Scientist: Which surface of the target, a DUF3052 domain-containing protein from Actinomycetes, does this nanobody cover?

Colleague: A largely helical face and its neighbouring loops, where hydrophobic patches lie among acidic side chains. All structures and binding effects here are predictions and may be mistaken.

Scientist: The target sequence is MDDPPADADIVDRAVTADVVLSFVTAAAQVPDRIAGNADTIFPASALWILWPRKATGHVSDVDENLIRETALGLGLVDVKVAAVDDDWSGLKLVWRKENRHR

The starting nanobody, numbered sequentially rather than by an antibody scheme, is QVQLVESGGGLAQAGGSLRLSCAASGRTSSTAIYAWFRQPPGKEREFVAAGFWGRGSTYYADSVKGRFTISRDNAKNTVYLQMNSLKPEDTAVYYCAAWARLGSNPYRFKRYWGQGTQVTVSS

A model of the two together, with the target as the first chain:
């Protein structure tokens, strides 16, 4: 299990050539964070969007459905949801297979 | 290369309605998302609603669900925000935004903002 790069590059920087992590704390950030990383993960890399878990008492206006609908609108798709830790939920986004051709 | 112009703001009474328009021009066929944001006095800009082009789906912030409706008229390249049951806390500058694919790299997006339109709701 790889440690997340939260201590080195946790905002919205690539972790490896295969994965980008982006932390969001407000709904207003979501369209730009997904759109701004779309070309970086083309064609086969993944973008994880991470947001505060409401189940552990965090308050935010970020909603999984906003993230999902934004991704779908741009041609991406969510392929995994996870509680990343006690404080963060995550949604893994990739380009839809039909959109990976030039 | 997309220009956005908002209109329809103004003064309303609590419980009233307003309809904002966002007229888009330029390379509108490459636009994937239209959204409305607002900036209340002394606060940061916040998300209000989004429409996802080609999917027919919409998304609303919890504070406006059931009161506001985003829609579009593709023939006029215009996006609307119908605001019903207005409250004083809806007072803000409302901004239209769009994310459009670059012609040179259709996997890369550029964001465009309108100039904003003031909505003031008196109690």
């Amino acid at each position: 299990m790889d440690d997340p790069p939260a201590d080195a590059d946790i905002v919205d920087r690539a972790v490896t050539a295969d994965v980008v992590l982006s932390f969001v704390t407000a709904a207003a950030q979501v369209p730009d964070r997904i759109a701004g990383n779309a070309d970086t993960i083309f064609p086969a890399s993944a973008l994880w969007i991470l947001w505060p878990r409401k189940a552990t008492g965090h308050v935010s206006d970020v909603d999984e459905n906003l993230i999902r609908e934004t991704a779908l609108g741009l041609g991406l798709v969510d392929v995994k949801v996870a509680a990343v830790d006690d404080d963060w939920s995550g949604l893994k986004l990739v380009w839809r297979k039909e959109n990976r051709h030039r | 290369q997309v220009q956005l112009v908002e209109s329809g703001g103004g003064l309303a009474q609590a419980g009233g309605s307003l309809r904002l328009s966002c007229a888009a021009s330029g390379r509108t066929s490459s636009t994937a998302i239209y959204a409305w944001f607002r900036q209340p006095p002394g606060k940061e800009r916040e998300f209000v609603a989004a429409g996802f082009w080609g999917r027919g789906s919409t998304y609303y912030a919890d504070s406006v669900k059931g009161r506001f409706t985003i829609s579009r008229d593709n023939a006029k390249n215009t996006v609307y925000l119908q605001m019903n049951s207005l409250k004083p806390e809806d007072t803000a500058v409302y901004y239209c935004a769009a994310w459009a694919r670059l012609g040179s790299n259709p996997y890369r997006f550029k964001r465009y903002w309108g100039q904003g339109t003031q909505v003031t709701v008196s109690s």

What does Trp99→Tyr do in the binder's CDR3?

Colleague: It brings a large predicted loss. Trp99 rests against the target's Pro31 and Asp32 and hydrogen-bonds to Asp32. With tyrosine, no reliable complex emerges, perhaps because its ring is smaller and its hydrogen-bond donor sits elsewhere.

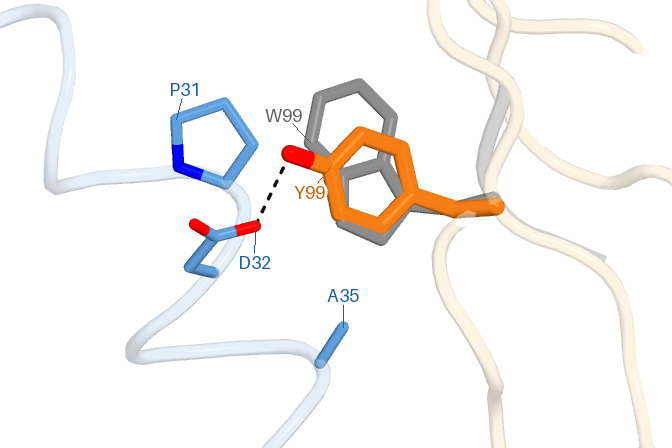
Trp99→Tyr beside Pro31, Asp32 and Ala35, with the old side chain gray, the new one orange and target residues blue. These views use one predicted model apiece and draw its polar contacts as dashes; some don't hold up in repeat predictions, and the text doesn't count them.

Scientist: And Ile33→Met, in CDR1?

Colleague: That is expected to enhance affinity. Isoleucine touches only the target's Leu74, while methionine also reaches Pro31 and Thr70. A longer, flexible chain seems to fill the space between them better. This variant becomes the current lead.

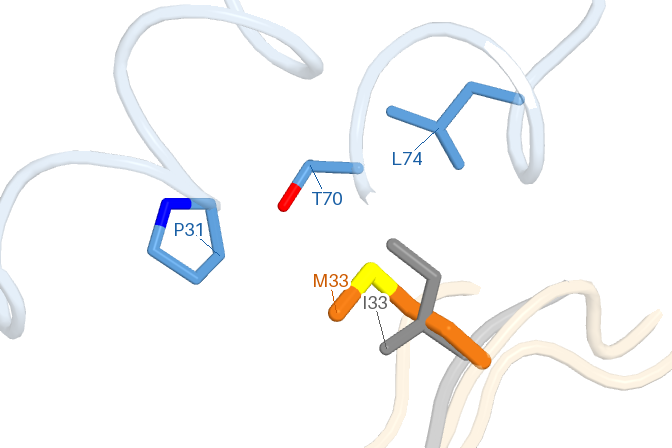
Ile33→Met with target residues Pro31, Thr70 and Leu74.

Scientist: How does Ser104→Pro in CDR3 fare?

Colleague: It is far inferior by the score. Ser104 has no lasting contact with the target, so contacts don't explain why the binding pose becomes uncertain. Proline restricts the backbone and may distort the loop.

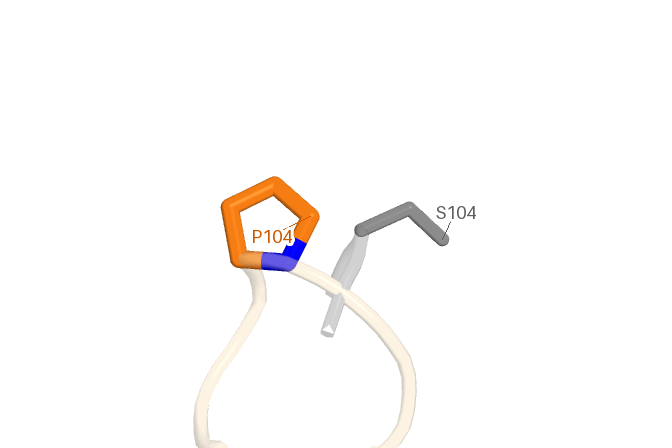
Ser104→Pro, with no target residue near enough to draw.

Scientist: What about Phe109→Gln, further along that loop?

Colleague: A large loss is predicted. The phenyl ring lies against the target's Ala35, Ala38, Leu74 and Trp95. Glutamine yields no dependable pose, and its polar amide is probably a poor match for that hydrophobic patch.

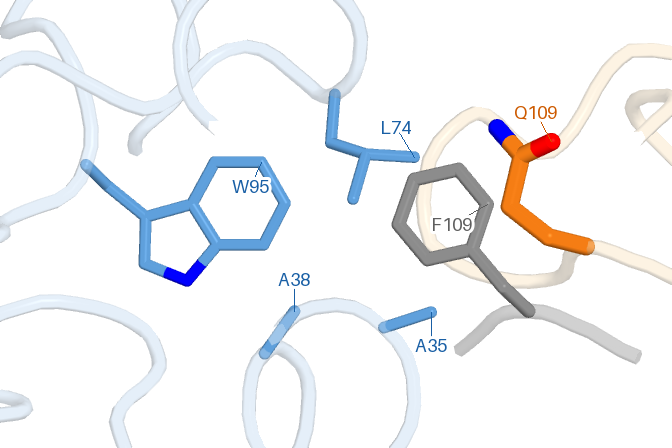
Phe109→Gln with target residues Ala35, Ala38, Leu74 and Trp95.

Scientist: Suppose we make Tyr107→Asp, also in CDR3.

Colleague: That is expected to reduce affinity sharply. Tyr107 touches the target's Phe42, Trp95 and Arg102, hydrogen-bonds to the His101 backbone, and pairs backbone to backbone with Asp39. The variant cannot be placed with confidence. Aspartate removes the ring and would put a negative charge near Asp39, and either could hurt.

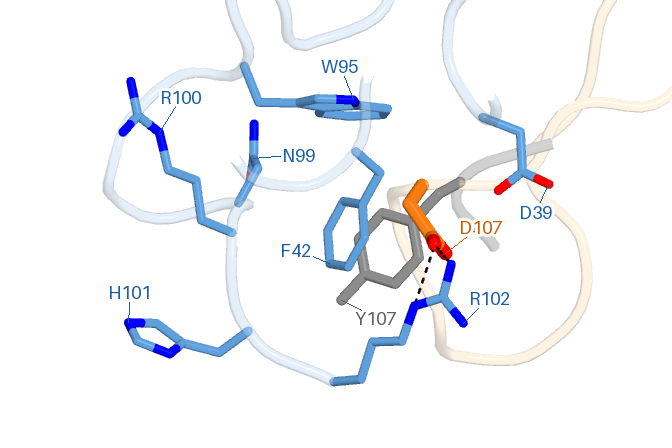
Tyr107→Asp among target residues including Asp39, Phe42, Trp95, His101 and Arg102.

Scientist: In CDR2, what comes of Arg55→Met?

Colleague: A large predicted loss. Arg55 forms a salt bridge with the target's Glu69 and lies along Leu72 and Gly73. Methionine is also long but has no charge to pair with Glu69, which may be why the pose is unresolved.

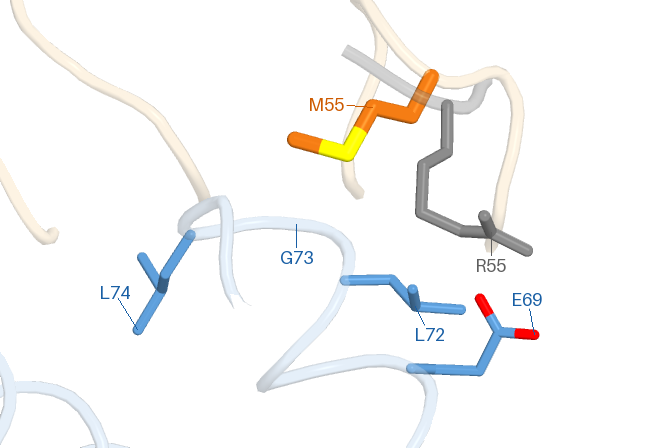
Arg55→Met laid onto the earlier design's pose, with target residues Glu69, Leu72, Gly73 and Leu74.

Scientist: And Ser57→Tyr, in the same loop?

Colleague: By the score, it is far inferior. The small serine hydroxyl hydrogen-bonds to the target's Glu69. Tyrosine gives no trustworthy arrangement, plausibly because its ring crowds the site and carries the hydroxyl too far out.

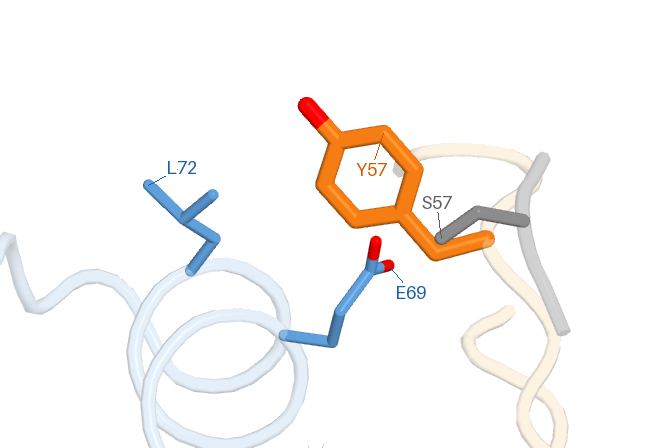
Ser57→Tyr with target residues Glu69 and Leu72.

Scientist: What does Phe52→Tyr do in CDR2?

Colleague: It gives a large predicted gain. The ring keeps its contacts with the target's Glu69, Thr70 and Gly73, and the added hydroxyl hydrogen-bonds to Thr70. Gaining a polar partner while preserving the fit probably explains it. The current lead now carries Met33 and Tyr52.

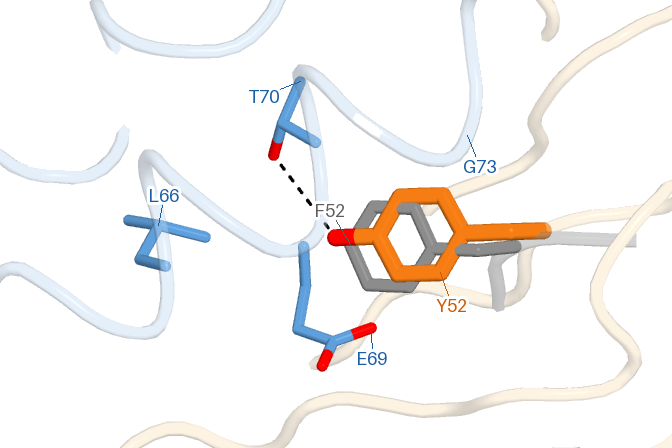
Phe52→Tyr with target residues Leu66, Glu69, Thr70 and Gly73.

Scientist: On that background, how does Arg55→Leu compare?

Colleague: It is expected to reduce affinity greatly. Leucine touches only the target's Gly73, giving up Leu72 and the Glu69 salt bridge. Removing a like charge near the target's Arg96 doesn't compensate, nor does a salt bridge gained between binder Arg108 and target Asp39. Together with the methionine result, this suggests the positive charge matters.

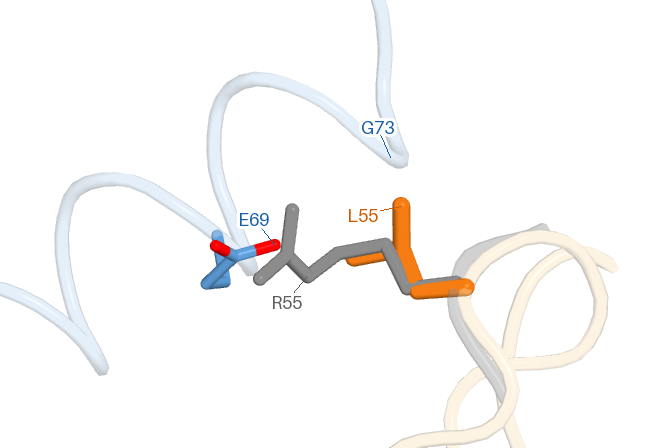
Arg55→Leu with target residues Glu69 and Gly73, the old binder laid onto the new pose.

Scientist: What happens with Tyr52→Gln?

Colleague: That variant is inferior by the score. Glutamine stays against the target's Gly73 and hydrogen-bonds to the Glu69 backbone, but loses Thr70. The binder's Met33 also parts from Leu74, and Arg55 from Leu72 and Gly73. A hydrogen bond apparently cannot replace ring and hydroxyl together.

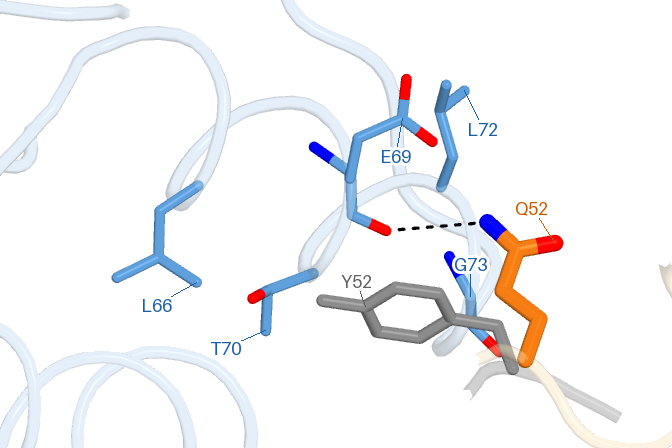
Tyr52→Gln with target residues Leu66, Glu69, Thr70, Leu72 and Gly73.

Scientist: Back in CDR3, what about Phe109→Leu?

Colleague: The predicted loss is large. In the current lead, phenylalanine covers the target's Ala35, Ala38 and Leu74, whereas the leucine variant has no well-defined pose. Being hydrophobic seems insufficient here, and the ring's size and flatness may count too.

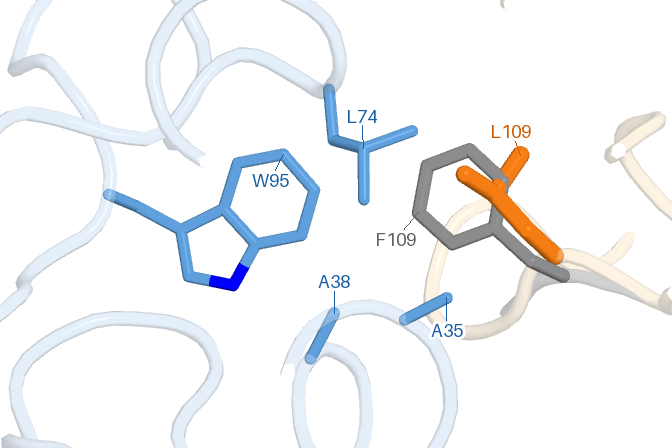
Phe109→Leu laid onto the earlier design's pose, with target residues Ala35, Ala38, Leu74 and Trp95.

Scientist: And Trp99→Val?

Colleague: Affinity is expected to fall steeply. Tryptophan now spans the target's Pro31, Asp32 and Ala35 and hydrogen-bonds to Asp32. Valine leaves the complex uncertain. It cannot make that side-chain bond and is probably too short to cover the surface.

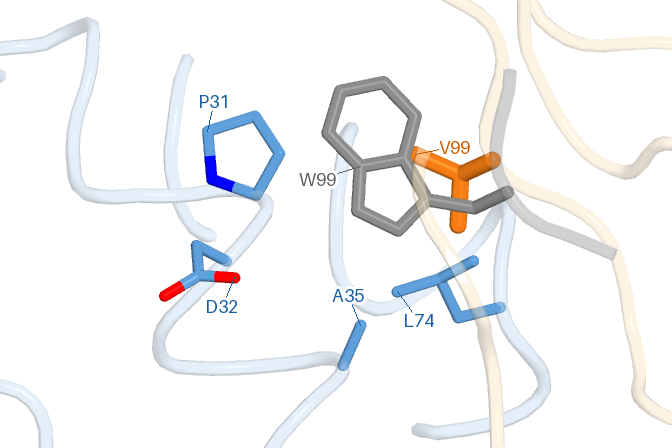
Trp99→Val with target residues Pro31, Asp32, Ala35 and Leu74.

Scientist: How does Tyr59→Gln in CDR2 turn out?

Colleague: It is about level by the score. Glutamine gives up tyrosine's hydrogen bond to the target's Asp63, keeps Asn65 and Leu66, and adds contact with Glu69, while the binder's Arg55 slips off Gly73. The changes seem to balance, and the current lead retains Tyr59.

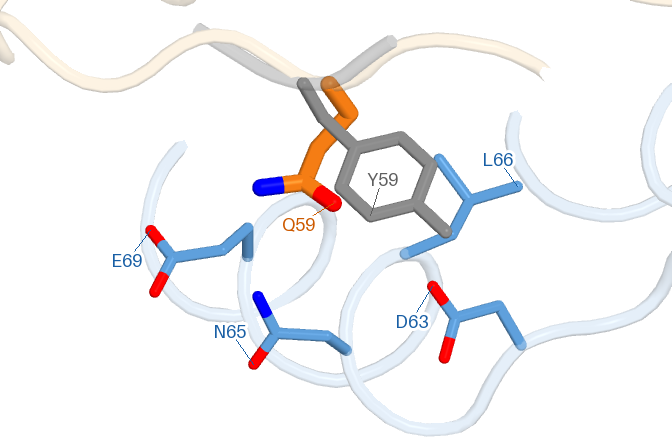
Tyr59→Gln with target residues Asp63, Asn65, Leu66 and Glu69.

Scientist: What is the effect of Trp99→Phe?

Colleague: A predicted loss. Phenylalanine still meets the target's Pro31, Asp32 and Ala35, but the Asp32 hydrogen bond goes, as does the contact between binder Met33 and target Leu74. Tryptophan's breadth and ring NH both seem useful. Tyrosine's larger loss, on an earlier lead, suggests that a ring with a donor is not enough.

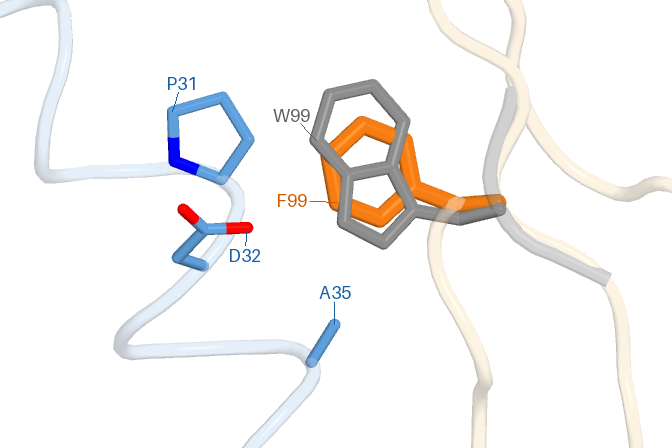
Trp99→Phe with target residues Pro31, Asp32 and Ala35.

Scientist: And Phe109→Trp?

Colleague: It comes out far inferior by the score. Tryptophan keeps the target's Ala35 and Leu74 and hydrogen-bonds to the Leu74 backbone, but loses Ala38. The binder's Tyr107 gains contact with Asp39 yet drops its His101 bond, Trp99 leaves Ala35, and Arg55 leaves Gly73. The bigger ring may be nudging the interface out of place.

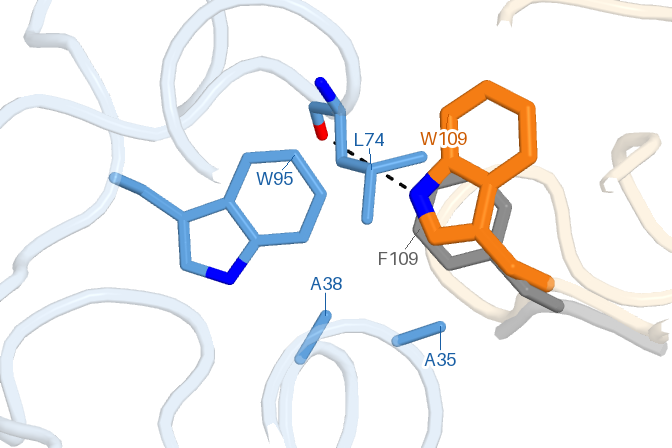
Phe109→Trp with target residues Ala35, Ala38, Leu74 and Trp95.

Scientist: What does Tyr107→His give?

Colleague: A predicted gain. Histidine preserves the backbone pairing with the target's Asp39 and the contacts with Phe42 and Trp95. It adds contact with Arg102 and hydrogen-bonds to the backbone of Asn99 instead of His101. Elsewhere, binder Tyr59 settles against Asp63, and Trp99 loses some contact with Asp32. A compact polar ring may suit this corner better. His107 joins the current lead.

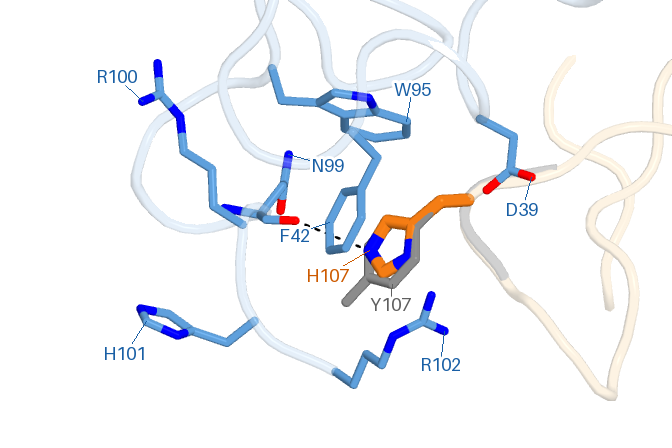
Tyr107→His among target residues including Asp39, Phe42, Trp95, Asn99, His101 and Arg102.

Scientist: How about Phe109→Ser?

Colleague: That is expected to reduce affinity substantially. Serine only grazes the target's Ala35 and Leu74 and loses Ala38, presumably leaving the hydrophobic patch poorly covered. A salt bridge appears between binder Arg108 and target Asp39 but doesn't offset this, so Phe109 stays.

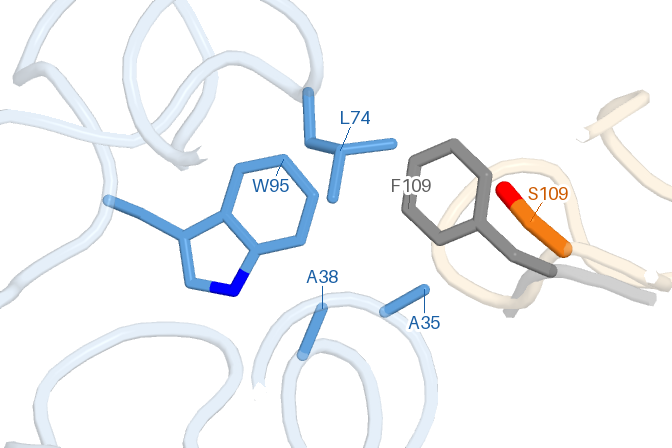
Phe109→Ser with target residues Ala35, Ala38, Leu74 and Trp95.

Scientist: Which design is best overall, then?

Colleague: The one carrying the mutations Ile33→Met, Phe52→Tyr and Tyr107→His. It is far superior to the start by the score, and its interface is confidently modelled.

Its sequence is QVQLVESGGGLAQAGGSLRLSCAASGRTSSTAMYAWFRQPPGKEREFVAAGYWGRGSTYYADSVKGRFTISRDNAKNTVYLQMNSLKPEDTAVYYCAAWARLGSNPHRFKRYWGQGTQVTVSS

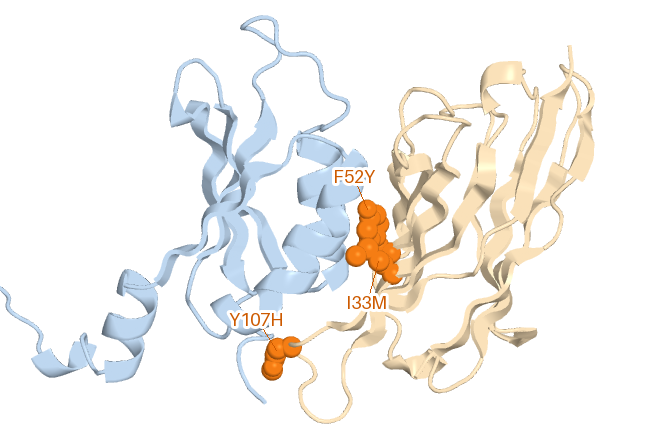
The whole final complex, with the target pale blue, the binder pale orange and side chains that differ from the start as orange spheres.

Scientist: So what does this target want from a binder?

Colleague: The predictions favor closely fitted rings over its hydrophobic patches. That means phenylalanine at binder position 109, against Ala35, Ala38 and Leu74, and tryptophan at 99, covering Pro31 and bonding to Asp32. Flexible Met33 links Pro31, Thr70 and Leu74, while the compact ring of His107 fits by Phe42 and Trp95.

Around the target's Glu69 and Thr70, they favor well-placed polar partners: Tyr52 for its ring and hydroxyl, Arg55 for its charge and Ser57 for its small hydrogen-bonding side chain. Position 59 accepts tyrosine or glutamine. The binder's framework residues Phe37 and Phe47 also touch the target, as do Arg101, Asn105, Arg108 and Arg111 in CDR3, but no variant tests them.

They argue against smaller side chains at binder position 99, smaller or larger ones at 109, hydrophobic replacements at 55, a bulky ring at 57, glutamine at 52, aspartate at 107 and proline at 104.